# DUF2190 family protein from Vibrio: a minibinder, one mutant at a time

The target is a DUF2190 family protein from Vibrio, and the sequence shown may be only one domain of it.

Target sequence: MRKLYDGKSLTLKAPAGGVTKGKLIKFGDMVLLPAETAKQGEEFTGLFSGIYGDLAIDSGSTPQYAGEKAFLKDGTHELTTSATGNTHCGYFVTTDSEKALILQGLG

Starting binder sequence: MEEELEKIIEKMSPKTRRNADELIEEFLENGPKKSKEFLEILLQVAREGGDEELIEFLEKMVEIAKERS

Modelled complex:
Amino acid sequence: MRKLYDGKSLTLKAPAGGVTKGKLIKFGDMVLLPAETAKQGEEFTGLFSGIYGDLAIDSGSTPQYAGEKAFLKDGTHELTTSATGNTHCGYFVTTDSEKALILQGLG
Amino acid sequence: MEEELEKIIEKMSPKTRRNADELIEEFLENGPKKSKEFLEILLQVAREGGDEELIEFLEKMVEIAKERS
């Protein structure tokens, strides 16, 4: 991941399976972006707002316009344009290869 | 009410206080209905992690969110 604009965060303990820096993680309907890798029970900084680039996007998804809703594809760390079965986590900044997200992780 | 929340905040370690300050700001920005949703999720996360100070704070915040929803 690459930080484009500073956002807000919480300090939490990593769940079972841990967290990986730059790989979006889902907690119910909440989505966080770990700023660091942590094993289960270790503290990590979870970002819930800001603008971040170099995030993974599902290969079948292509944002069609700036500001299009972004969802975390269920069971993955990948963004998708598809709402069905997935979790809203923000908006795509552009339609191009920047892979940038305006993160809105608290819903 | 707010007095009980202030007492909880006064007892917090600086680290937990930072989390609490962020969450109060989000509560004020989003209103009680929307905030109840993410506060309940965070309470479950805090309970799984055994973060006693954060648990106490979140339990009170969820109560406030329910009362004002």

Every structure and every binding outcome below is computed; no laboratory measurement stands behind any of them.

## 1. E26Q/F38M

What happens when the starting binder takes E26Q on helix 2 and F38M on helix 3? The mutant is much less likely to bind, by the model, so the starting design remains the incumbent. In that design, the binder's E26 forms a salt bridge with the target's K8 and also touches F48 and L106, while F38 rests against L106. For the mutant, the model settles on no reliable docked arrangement, so there are no new contacts to read. Glutamine is similar in size to glutamate but has no charge, so losing the attraction to K8 may contribute. The pair can't show how much F38M adds.

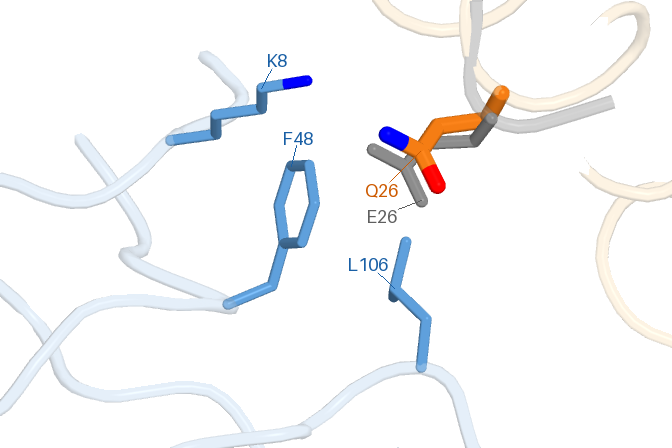
E26Q on the binder, with the old side chain in gray, the new one in orange and the target's K8, F48 and L106 in blue. Dashes in these pictures mark polar contacts in a single prediction; the text goes by what most predictions agree on, which may be fewer bonds.

## 2. E22V

E22, also on helix 2, lies against the target's K8. What if this acid becomes a valine? The predicted effect is strongly positive, and E22V is carried forward in the new incumbent. V22 turns from K8 to two hydrophobic target residues, L10 on a strand and F48 in a loop. Nearby, the binder's R18 gains a hydrogen bond from its side chain to the backbone of the target's S9. A likely reason is that a small greasy side chain suits L10 and F48 better than a charged one does. K8 still has acidic partners in the binder's E26 and E29.

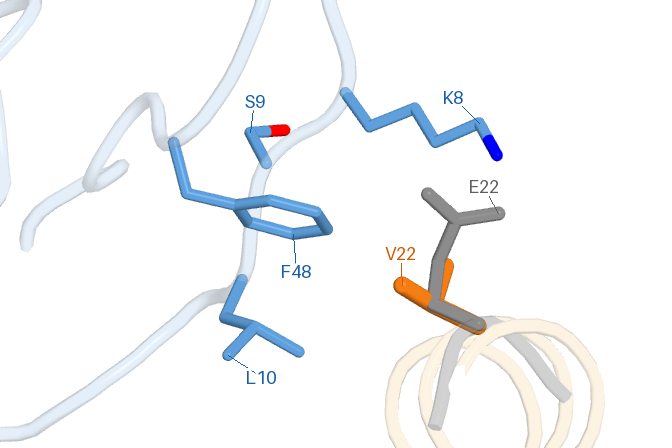
E22V on the binder, with the target's K8, S9, L10 and F48.

## 3. L23A/L42F

Two leucines change next: L23 on helix 2 shrinks to alanine, and L42 on helix 3 grows to phenylalanine. Does the interface tolerate it? This mutant ranks much lower than the incumbent, which stays in place. Before the change, L23 sits on the target's L10, and L42 covers L10, L12 and M30. Afterward the model gives no dependable pose. One side chain may now be too small and the other too large for a surface that fits leucine, but the pair doesn't reveal which mutation matters more.

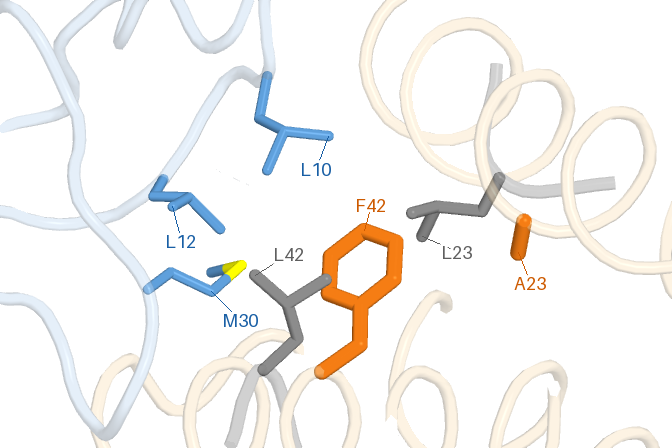
L23A and L42F on the binder, with the target's L10, L12 and M30.

## 4. L42K

What if L42 alone changes, this time to lysine? The predicted effect is strongly negative, and the incumbent is kept. Here a single mutation carries the whole result. The leucine lies against L10, L12 and M30, all hydrophobic residues on the target's strands, and with lysine the model no longer finds a trustworthy pose. The probable cause is polarity: a positive charge is poorly matched to a greasy patch.

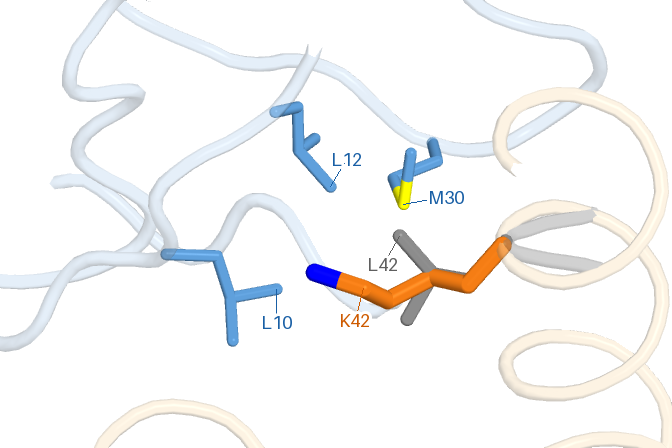
L42K laid onto the earlier design's pose, with the target's L10, L12 and M30.

## 5. N19Q/E29D

These two mutations on helix 2 keep the chemistry and change only the length: N19Q adds one carbon to an amide side chain, and E29D removes one from an acid. Is that gentle enough? By the model, the mutant is far less likely to bind, and the incumbent holds. In the incumbent, N19 touches the target's L10 and its side chain hydrogen-bonds to the backbone of T11, while E29 forms a salt bridge with K8. No confident arrangement survives to show what replaces these contacts. Side-chain length may matter at one or both positions, but the pair leaves open which.

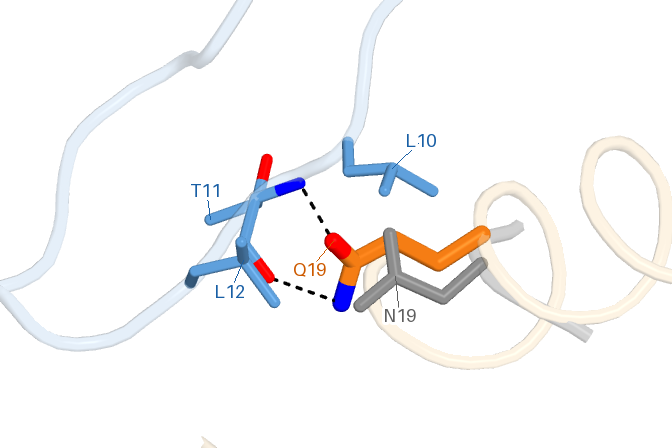
N19Q on the binder, with the target's L10, T11 and L12.

## 6. E37N/Q44E

On helix 3, neither E37 nor Q44 has a steady contact with the target. What do E37N and Q44E do together? The mutant ranks higher than the incumbent, by a clear but not dramatic margin, and both mutations are carried forward alongside E22V. N37 now hydrogen-bonds to the target's D29, a loop residue. E44 still has no steady contact. Elsewhere, the binder's I41 also reaches G28, while K34 loses its packing on G107. Replacing an acid near the acidic D29 with a neutral amide plausibly helps, though the share due to Q44E is unknown.

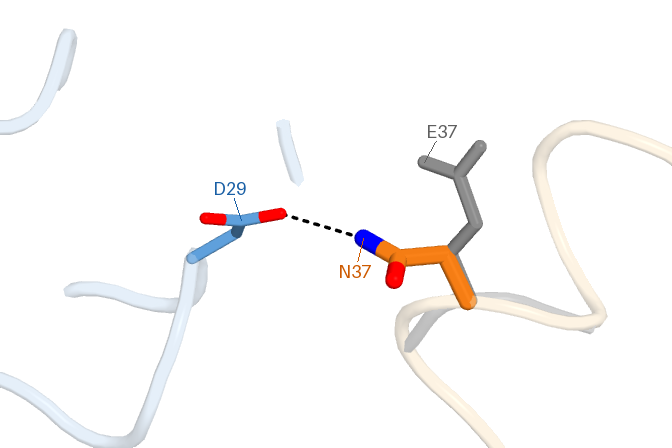
E37N on the binder, with the target's D29.

## 7. K11R/V45F

K11 on helix 1 has no steady target contact, whereas V45 on helix 3 sits on the target's L12 and F27. What follows from K11R and V45F together? The predicted effect is negative, so neither mutation is kept. R11 still touches nothing steadily. F45 spreads over more of the target, reaching L12, P15, I25, F27, M30 and F44. Meanwhile the binder's N37 loses its hydrogen bond to D29, E26 its contact with L106, and I41 its contact with G28. The larger ring may disturb its surroundings, but the contact list alone doesn't explain the drop.

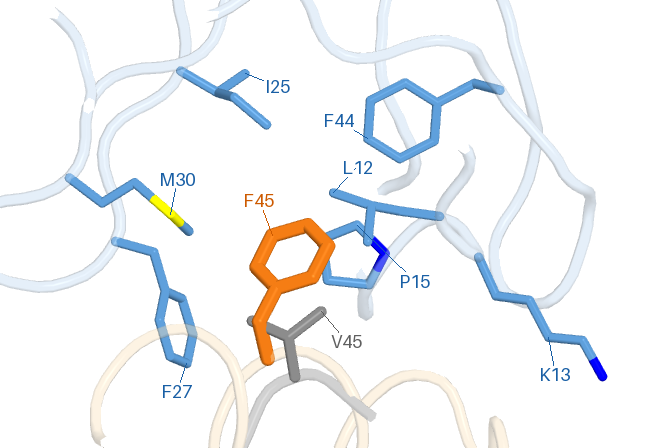
V45F on the binder, with the target's L12, K13, P15, I25, F27, M30 and F44.

## 8. V45F

What does V45F do without K11R? It too ranks lower than the incumbent, which is unchanged. The phenylalanine alone is therefore enough for a predicted loss. It again gathers extra contacts, with P15, M30 and F44 joining L12 and F27, and the binder's E44 and E48 now touch F27 as well. Against that, N37 loses its bond to D29 and L42 no longer reaches L12. Again, the bulk of the ring may cost more than its contacts return.

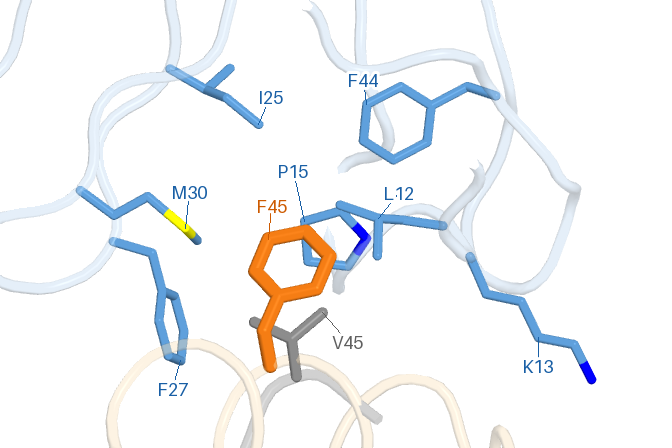
V45F as a single mutation on the binder, with the target's L12, K13, P15, I25, F27, M30 and F44.

## 9. K15T/V45F

Now V45F is paired with K15T on helix 2. K15 forms a salt bridge with the target's E43, which threonine cannot do. Where does the pair land? It ranks about level with the incumbent, which keeps its place. T15 trades E43 for contact with T11, a strand residue, and F45 makes the same wide set of contacts as it does alone. The hydrogen bond from N37 to D29 is missing here too. Beside the V45F single mutant, this hints that K15T offsets some of the predicted cost, though the contacts don't show how.

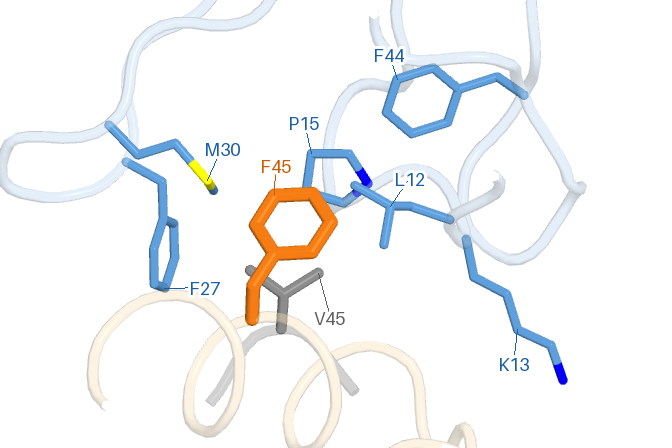
V45F, from the K15T/V45F mutant, with the target's L12, K13, P15, F27, M30 and F44.

## 10. E26L

E26 both pairs with the target's K8 and touches F48 and L106. Would a leucine, which suits the second job, do as well? The mutant is much less likely to bind, by the model, and E26 stays. L26 keeps its contacts with F48 and L106 but has no salt bridge to K8. Three hydrogen bonds also vanish elsewhere: R18 to the backbone of S9, K34 to the backbone of G107, and N37 to D29. The lost negative charge is the simplest explanation, since the hydrophobic contacts survive.

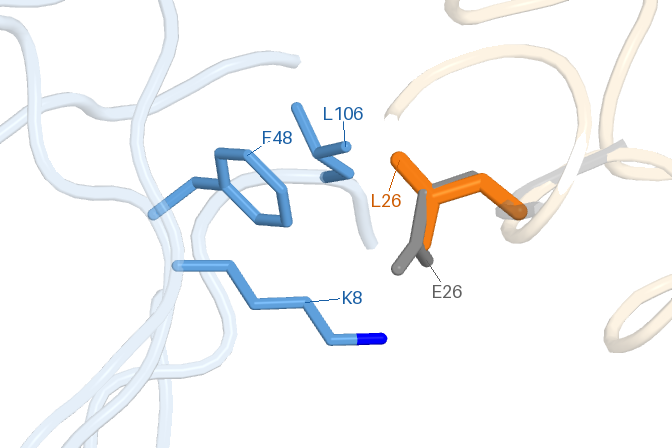
E26L on the binder, with the target's K8, F48 and L106.

## 11. I41N

I41 on helix 3 touches the target's F27, G28, D29 and M30. What if it becomes asparagine, which is smaller and polar? The predicted effect is negative, and the incumbent stands. N41 keeps only M30. K34 also loses its hydrogen bond to the backbone of G107, while K15 gains contact with T11. Asparagine probably offers too little hydrophobic surface to replace isoleucine here.

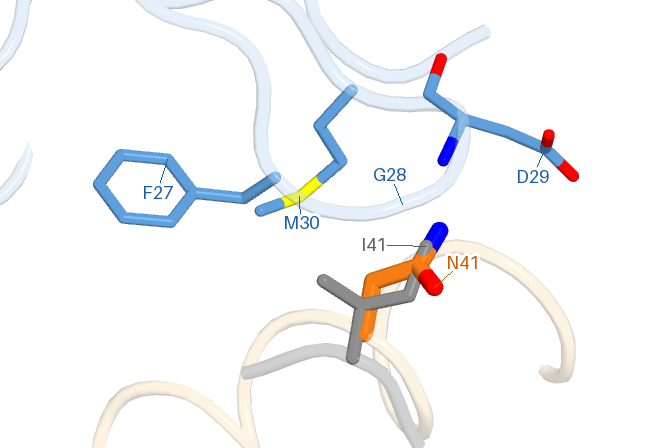
I41N on the binder, with the target's F27, G28, D29 and M30.

## 12. K33R

K33 on helix 3 has no steady contact with the target. Does swapping one positive side chain for another change anything? The mutant is as likely to bind as the incumbent, by the model, and the lysine is kept. R33 finds no steady contact either. With the charge unchanged and no partner gained or lost, a flat result is unsurprising.

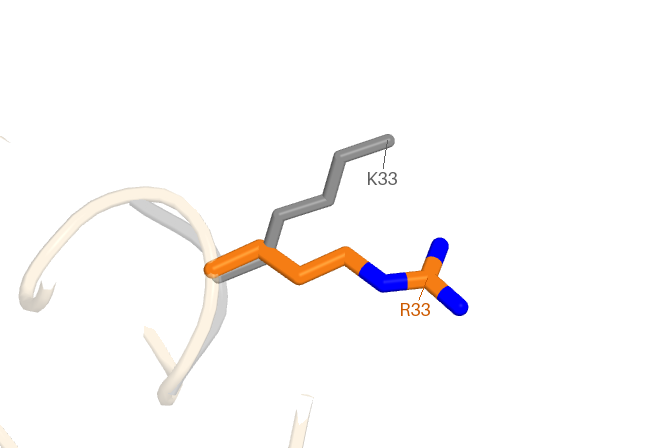
K33R on the binder, with no target residue close enough to be drawn.

## 13. K15T

What does K15T do without V45F? It ranks level with the incumbent, which is retained. The salt bridge to E43 disappears, T15 rests on T11 instead, and N37 loses its hydrogen bond to D29. The new contact may make up for the lost ones, or the salt bridge may be worth little in the prediction.

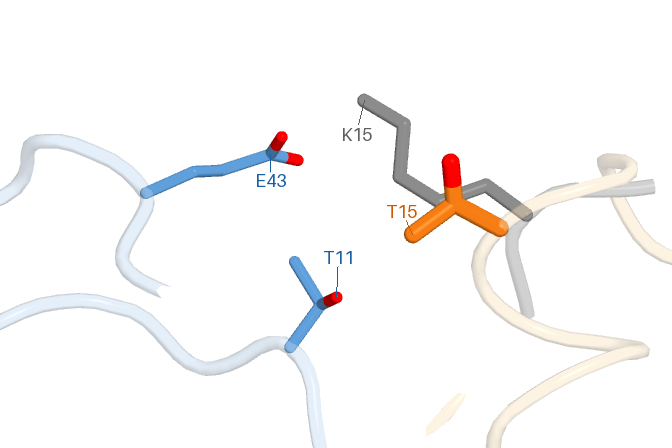
K15T on the binder, with the target's T11 and E43.

## 14. V45F/E48A

V45F returns, now with E48A, which trims an acid on helix 3 that has no steady target contact. Does the smaller neighbor help the ring? This mutant ranks lower than the incumbent, so neither mutation is adopted. F45 again reaches widely, adding P15, I25, M30, L32 and F44 to L12 and F27, while A48 touches nothing steadily. N37, I41 and L42 lose their contacts with D29, G28 and L12 respectively. As before, the ring's size may unsettle its neighbors, and trimming E48 brings no evident rescue.

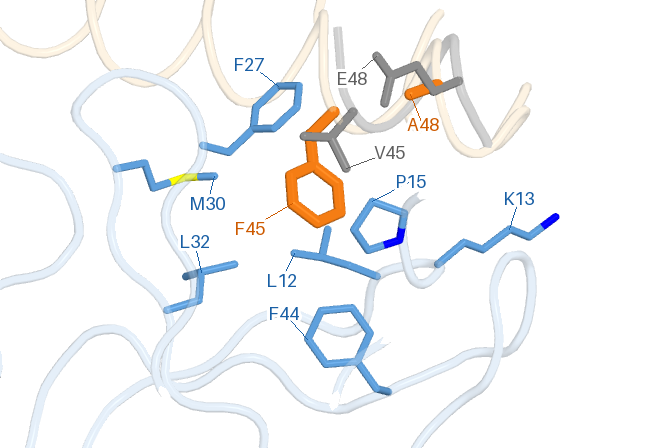
V45F and E48A on the binder, with the target's L12, K13, P15, F27, M30, L32 and F44.

## 15. L23Y/E26Y

Can tyrosine, both aromatic and polar, stand in for L23 and E26 on helix 2? The predicted effect is strongly negative, and the incumbent remains. L23's contact with L10 and E26's with K8, F48 and L106 have no visible successors, because the model offers no reliable pose. Tyrosine carries no negative charge to pair with K8, which may account for part of the loss; the effect of L23Y can't be separated.

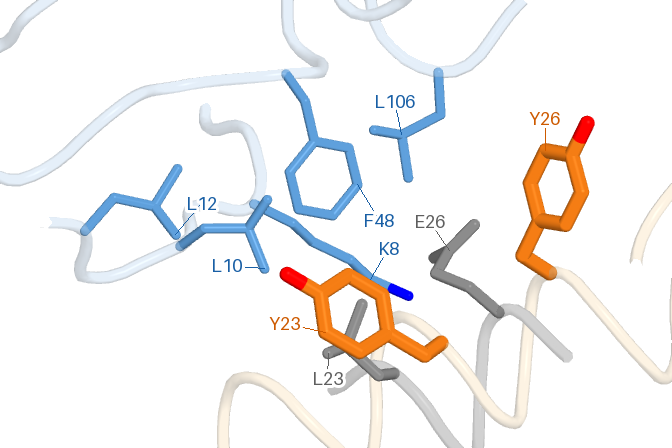
L23Y and E26Y on the binder, with the target's K8, L10, L12, F48 and L106.

## 16. K34E/N37V

On helix 3, the side chain of K34 hydrogen-bonds to the backbone of the target's G107, and N37 hydrogen-bonds to D29. What if they become glutamate and valine? The mutant ranks far lower than the incumbent, and neither mutation is kept. Both hydrogen bonds are gone, and neither new residue has a steady contact. Valine's side chain cannot hydrogen-bond, and K34E reverses a charge, but the two effects can't be told apart.

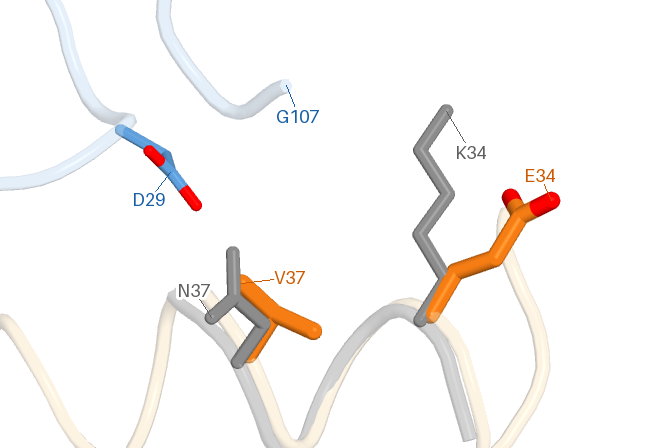
K34E and N37V on the binder, with the target's D29 and G107.

## The final design

The last incumbent is the overall best: the starting binder plus E22V/E37N/Q44E. By the model, it is much more likely to bind than the start.

Final binder sequence: MEEELEKIIEKMSPKTRRNADVLIEEFLENGPKKSKNFLEILLEVAREGGDEELIEFLEKMVEIAKERS

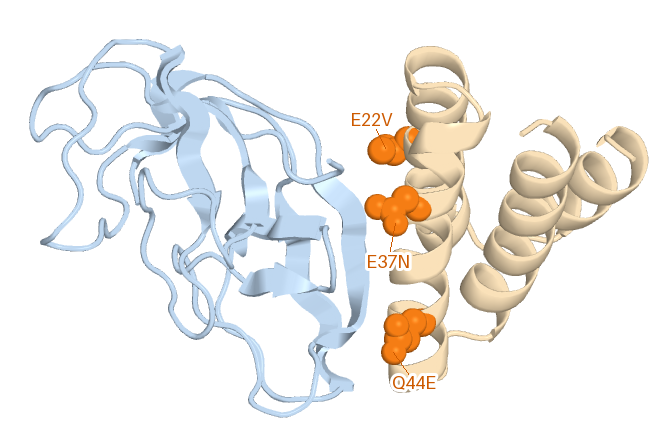
The whole final complex, with the target in pale blue, the binder in pale orange and the side chains that differ from the start as orange spheres.

## What this target wants from a binder

The predictions favor a hydrophobic core facing the target's strands. L42 belongs there: lysine is strongly disfavored, and phenylalanine fares badly in a pair with L23A. Valine at 22 suits L10 and F48, and isoleucine at 41 is preferred to asparagine. At 45, valine is the safer choice: phenylalanine gains contacts but ranks lower, except beside K15T, where the result is level. L23 appears only in pairs, so its preference for leucine is tentative.

Around that core, charge needs careful placement. The predictions favor an acid at 26, facing K8; leucine there fails alone, and glutamine and tyrosine fail in pairs. Yet the acid at 22 is better replaced, so being near K8 doesn't by itself justify a negative charge. N19 and E29 may need their exact lengths, and K34 and N37 seem worth keeping, but those lessons also rest on paired mutations. N37's hydrogen bond is not decisive by itself, since it is absent in K15T, which ranks level.

Positions 15 and 33 look tolerant of the changes tried. What to avoid, then, is charge in the greasy patch, loss of the acid at 26, and extra bulk at 45 justified only by a longer list of contacts.